Student: The target is a 5'-nucleotidase from Micrococcales: MRVLITNDDGIDSPGLVTLAHVAADAGHDVIVAAPNRQYSGYSAALSGEAENGVVKTSPGRPDGLREGIESIAVHASPALIAYAAGLGAFGQRPDLLLSGINLGPNVGPAVIHSGTVGAALSASAQGIPALASSIAAEHPKHWDTAYLVLTRAFEWFTSQTQDTRVLNVNIPDVPPAELRGLRAARLATFDVDTDVVNQQIDKLLFRPFASHDVHFEDDTDAGYLARGWATMSLLRSHSHDDGAVVLPGFDTESEEVRR

The starting nanobody, numbered sequentially, is: QVQLQESGGGLVQAGGSLRLSCAASGSTFRNYLMGWYRQAPGKQRELLASITYFGTTNYADSVKDRFTISRDNAKNTVYLQINSLKPEDTAVYYCNSKSLGEDFSIADYWGQGTQVTVSS

Tutor: Every structure and every effect on binding here comes from computation, not experiment.

Student: How would you characterise the effect of N58Y with I106V?

Tutor: Predicted binding improves greatly, making this the template. In CDR2, Asn58 hydrogen-bonds to target Asp144; tyrosine gives up that bond but lies against both Asp144 and Trp143, plausibly burying more surface. In CDR3, the smaller Val106 keeps target Leu179 while releasing Arg180 and Gly181. Neither change can be credited alone.

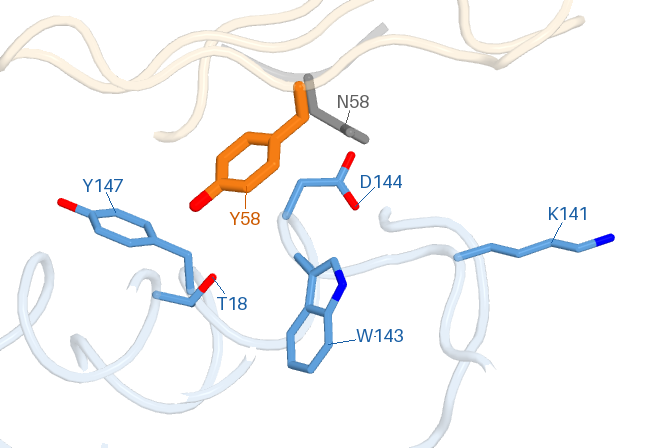
N58Y beside target Trp143 and Asp144, with the old side chain gray, the new orange and target residues blue. Each close-up shows one of several predicted models, with close polar atoms joined by dashes; the discussion ignores those that don't recur across predictions.

Student: Would F54L with G101R be a setback?

Tutor: Yes, predicted binding worsens sharply, and no reliable pose emerges. The template's Phe54 rests on target Asp25, and its Gly101 backbone bonds to target Arg152. An arginine there might be crowded or repelled.

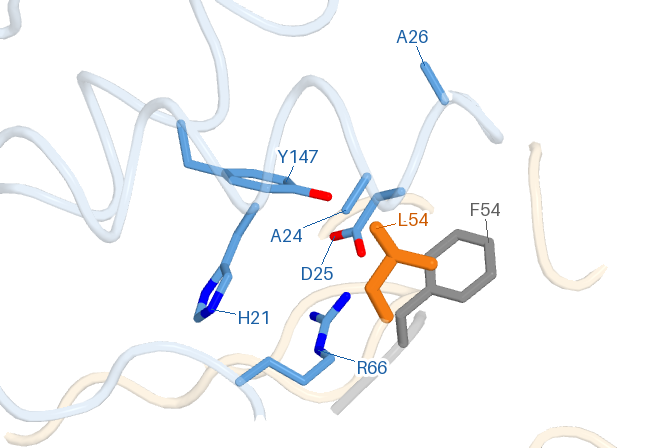
F54L, overlaid on the template's pose, near target Asp25 and Arg66.

Student: Is Y58F with L100I a gain or a loss?

Tutor: A predicted gain, so both enter the template. Phe58 adds target Tyr147 to the ring's neighbours. In CDR3, Ile100 keeps leucine's contacts with target Arg152 and Leu182, adds Leu148 and Val149, and bonds to Arg152 through its backbone. Its branching may suit this largely hydrophobic patch.

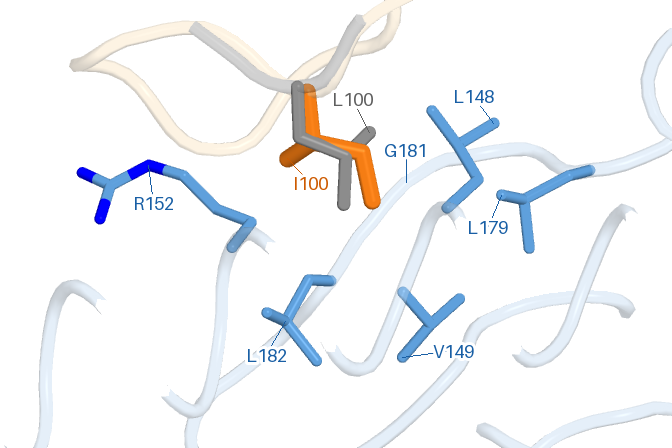
L100I among target Leu148, Val149, Arg152 and Leu182.

Student: Is F58Y with I100V going to bind worse?

Tutor: Yes, worse in the prediction. Tyr58 lets go of target Tyr147. Val100, one carbon shorter, loses target Val149 and the backbone bond to Arg152, although the binder's Glu102 gains one.

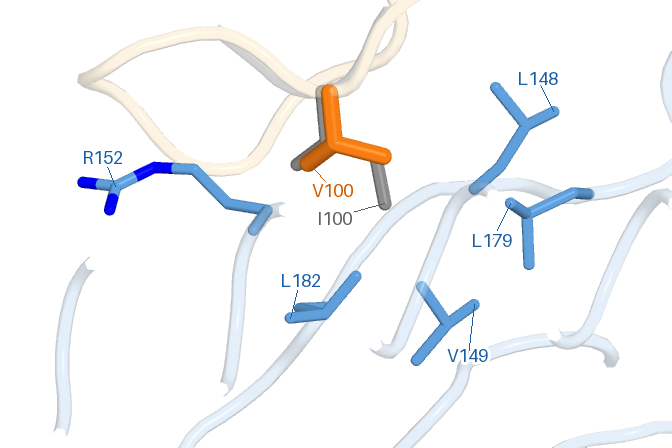
I100V near target Leu148, Val149 and Arg152.

Student: Would L33F with F104L bind better or worse than the template?

Tutor: Far worse, as modelled, with no trustworthy pose. The template's Leu33, in CDR1, fits against target Asp144 and Pro176, where a ring may be too bulky. Its Phe104, in CDR3, covers target Arg152, Trp156, Leu182 and Met232, a broad surface for leucine to fill.

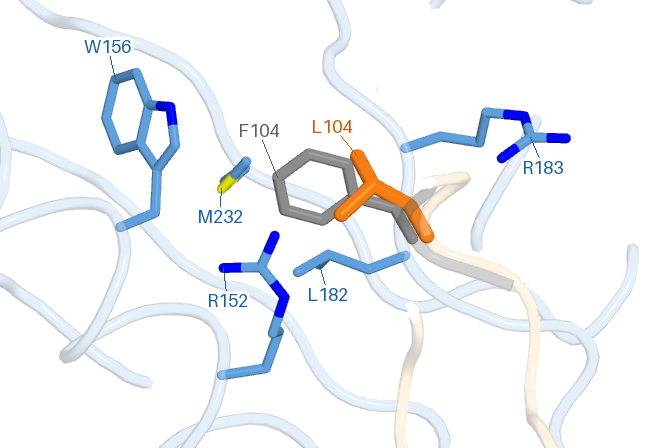
F104L near target Arg152, Trp156, Leu182 and Met232.

Student: Characterise the effect of F58Y with K98A.

Tutor: Computed binding improves, and this becomes the template. Tyr58 trades target Tyr147 for a hydrogen bond to Thr18. In CDR3, Lys98 lies against target Pro176 and Ala177, whereas alanine only grazes Leu148. Removing the long, charged chain may let the framework settle closer: the binder's Tyr37 now bonds to the Ala177 backbone, and its Leu47 moves from Pro176 to Pro175.

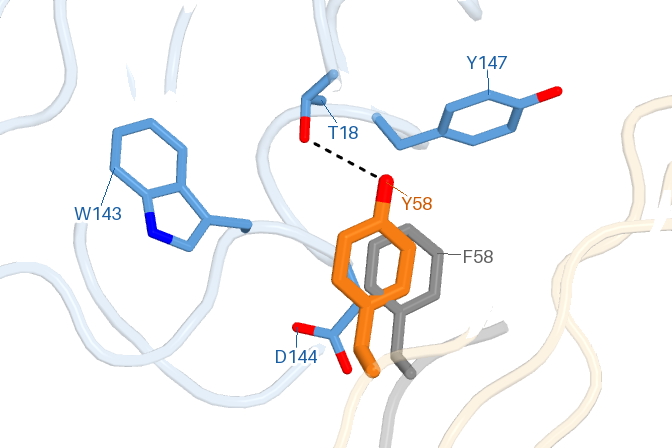
F58Y near target Thr18, Trp143, Asp144 and Tyr147.

Student: Would Y58N with F104L be a step backward?

Tutor: Yes, predicted binding weakens. Asn58 bonds to target Asp144 and the Lys141 backbone but loses Thr18 and Trp143. Leu104 preserves the backbone pairing with target Leu182 yet no longer reaches Trp156. The extra polar bonds apparently cannot replace two aromatic rings.

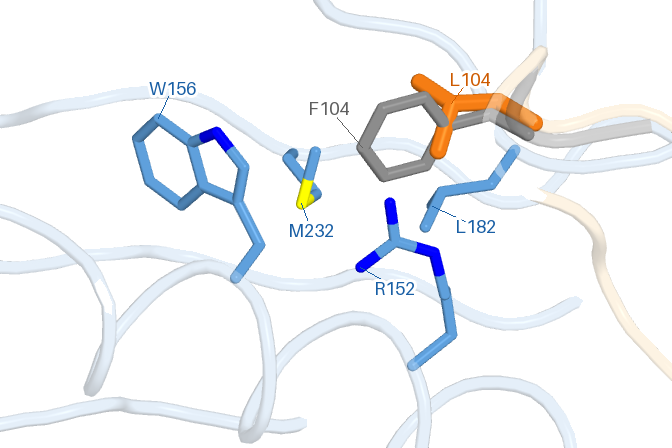
F104L beside target Arg152, Trp156 and Leu182.

Student: Is L33Y with F54R a gain or a loss?

Tutor: Seemingly a heavy loss in predicted binding. Tyr33 keeps leucine's contacts and adds target Leu148, while Arg54 still lies against target Asp25, with no salt bridge apparent. These contacts don't explain the drop.

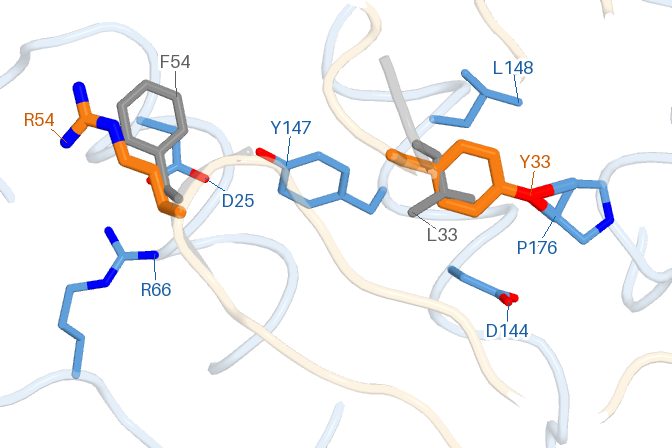
L33Y and F54R near target Asp25, Asp144, Leu148 and Pro176.

Student: Is L33V with V106I going to bind worse?

Tutor: Yes, much worse by computation, and the nanobody shifts. Position 33 leaves target Asp144 and Pro176 for Phe90 and Gly91; position 106 leaves Leu179 for Leu87 and Ala89. CDR2 loses its bonds to target Thr18 and His21. The starting design holds this site with Ile106, so the shorter Val33 is the likelier cause.

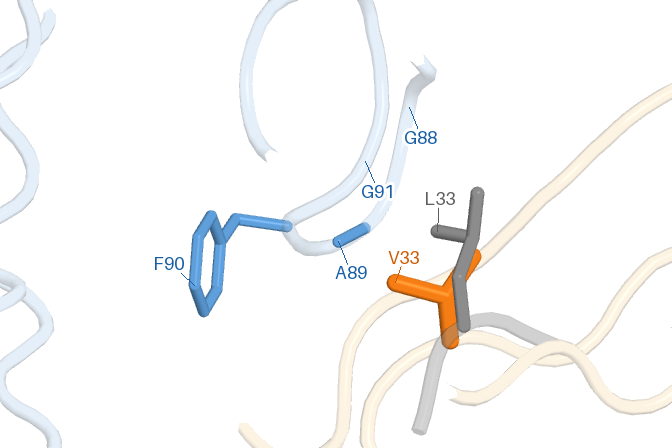
L33V, with the template overlaid on the variant's pose, near target Phe90 and Gly91.

Student: Would T52L with Y58G do better or worse than the template?

Tutor: The prediction is far worse. Leu52, in CDR2, touches target Tyr147 as threonine does, but Gly58 has no side chain to reach target Thr18, Trp143 or Asp144. The framework's bond to target Ala177 and contact with Pro175 also go, suggesting wider loosening.

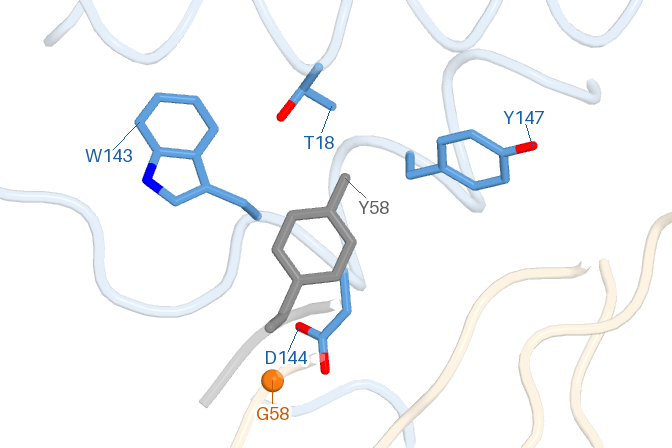
Y58G near target Thr18, Trp143 and Asp144.

Student: What is the effect of T52H with F54E?

Tutor: Modelled binding suffers badly. His52 adds a hydrogen bond to target Tyr147, but Glu54 replaces a neutral ring with a negative charge beside target Asp25, probably causing repulsion. The binder's Tyr58 also loses its bond to target Thr18.

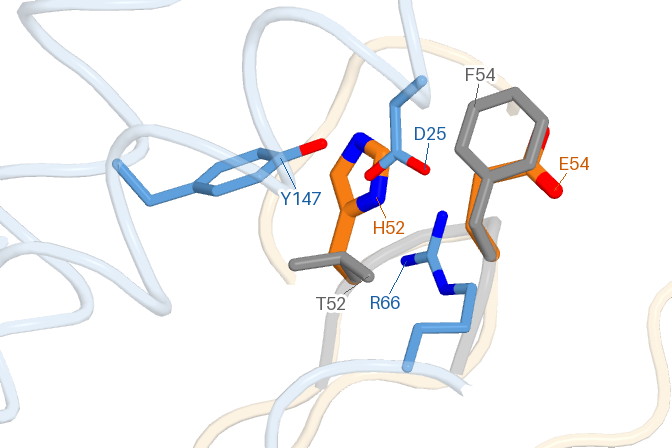
F54E and T52H beside target Asp25 and Tyr147.

Student: Would N31G with Y58W set the binder back?

Tutor: No, predicted binding stands about still, and the template stays. Gly31, in CDR1, drops asparagine's contact with target Thr151. Trp58 loses the bond to target Thr18 but covers Trp143, Asp144 and Tyr147. Another aromatic seems acceptable here, though the two changes could offset each other.

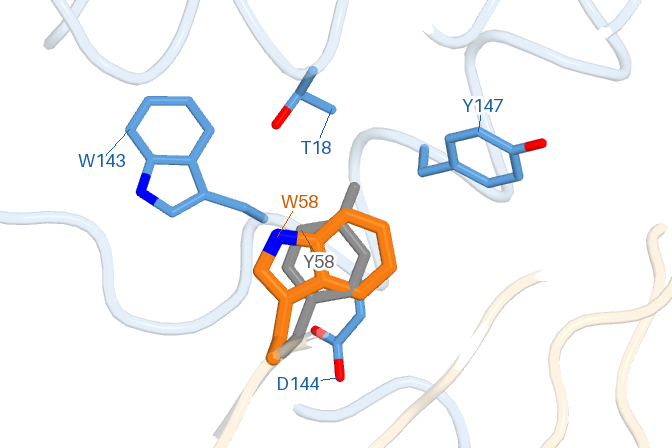
Y58W near target Thr18, Trp143, Asp144 and Tyr147.

Student: Is R30F with I100V a gain or a loss?

Tutor: A large predicted loss, without a dependable pose. The template's Arg30, in CDR1, only brushes target Asp25, while its Ile100 packs against target Leu148, Val149 and Arg152. Valine may underfill that patch, but it keeps a pose in step four, so R30F may contribute.

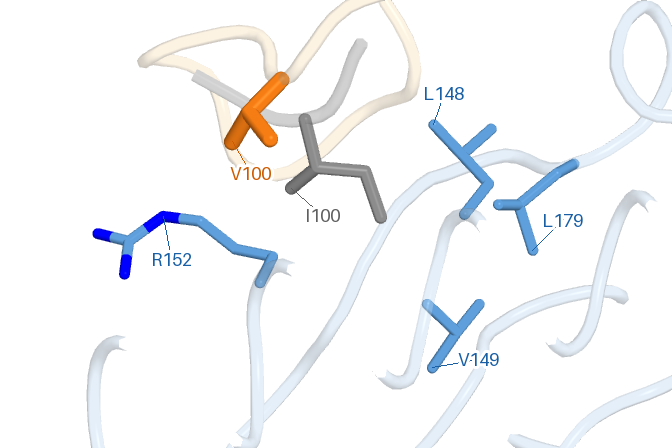
I100V, overlaid on the template's pose, near target Leu148, Val149 and Arg152.

Student: Is I100P with F104L going to bind worse?

Tutor: Yes, much worse in the model, which finds no convincing arrangement. Both original side chains flank target Arg152 and cover hydrophobic neighbours. Proline constrains the backbone and may distort CDR3, just as leucine reduces its reach.

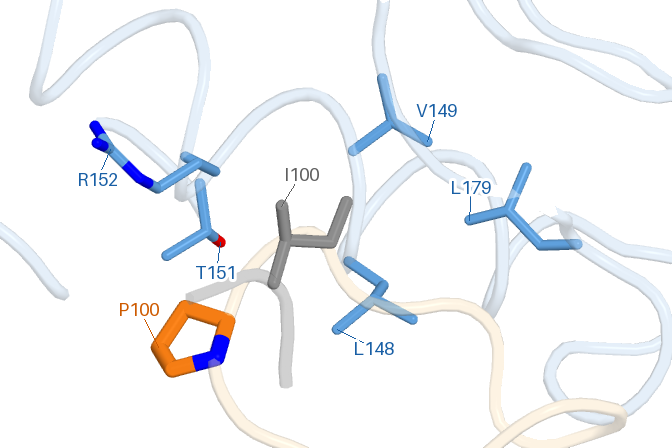
I100P, overlaid on the template's pose, near target Leu148, Val149 and Arg152.

Student: Would S50R with T52I bind better or worse than the template?

Tutor: Far worse, by prediction. Ser50, in CDR2, hydrogen-bonds to target Asp144; arginine hardly meets it, despite the opposite charge, perhaps for lack of room. Ile52 still touches target Tyr147, but the pose moves, separating the binder's Leu33 and Tyr37 from target Pro176 and Ala177.

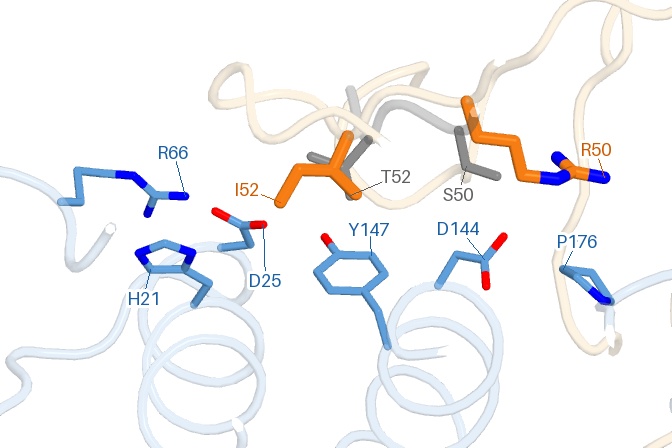
T52I and S50R near target Asp144, Tyr147 and Pro176.

Student: Characterise the effect of Y58N with I100P.

Tutor: Expected binding falls steeply, and no pose is credible. The changes remove the ring against target Trp143 and the isoleucine against target Leu148 and Val149, plausibly weakening CDR2 and CDR3 together.

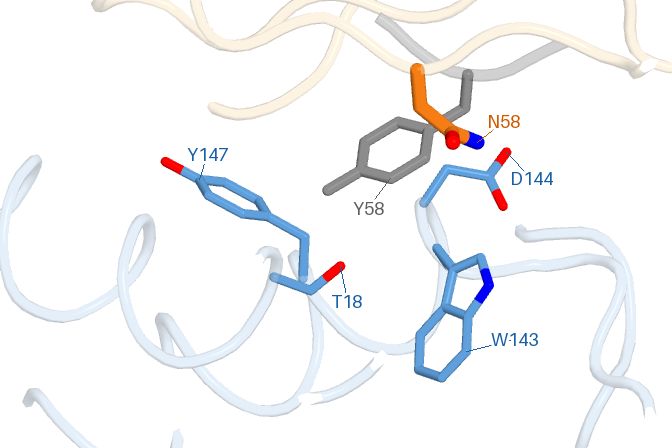
Y58N near target Thr18, Trp143 and Asp144.

Student: Which design comes out best?

Tutor: The template from step six, carrying N58Y, K98A, L100I and I106V. It has a confidently modelled interface and is predicted to bind far better than the start: QVQLQESGGGLVQAGGSLRLSCAASGSTFRNYLMGWYRQAPGKQRELLASITYFGTTYYADSVKDRFTISRDNAKNTVYLQINSLKPEDTAVYYCNSASIGEDFSVADYWGQGTQVTVSS

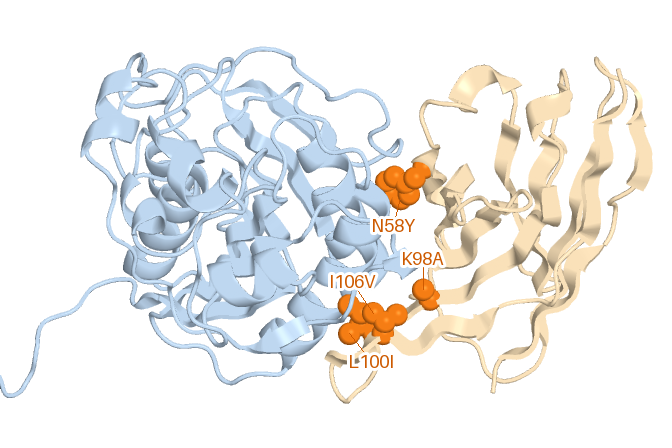
The final complex, with the target pale blue, the binder pale orange and side chains differing from the start as orange spheres.

Student: What does this target want from a binder?

Tutor: The predictions favor an aromatic at binder position 58, against target Trp143 and Asp144; isoleucine at 100, against Leu148, Val149 and Arg152; and phenylalanine at 104, reaching Trp156 while its backbone pairs with Leu182. The best design also has small side chains at 98 and 106, with framework Tyr37 bonded to target Ala177.

They favor keeping the binder's Leu33, Ser50, Thr52, Phe54 and Gly101. They argue against resizing 33, enlarging 50 or 52, putting either charge at 54, losing the ring at 58 or 104, and placing valine or proline at 100. Since every step pairs two changes, these single-position preferences remain inferences.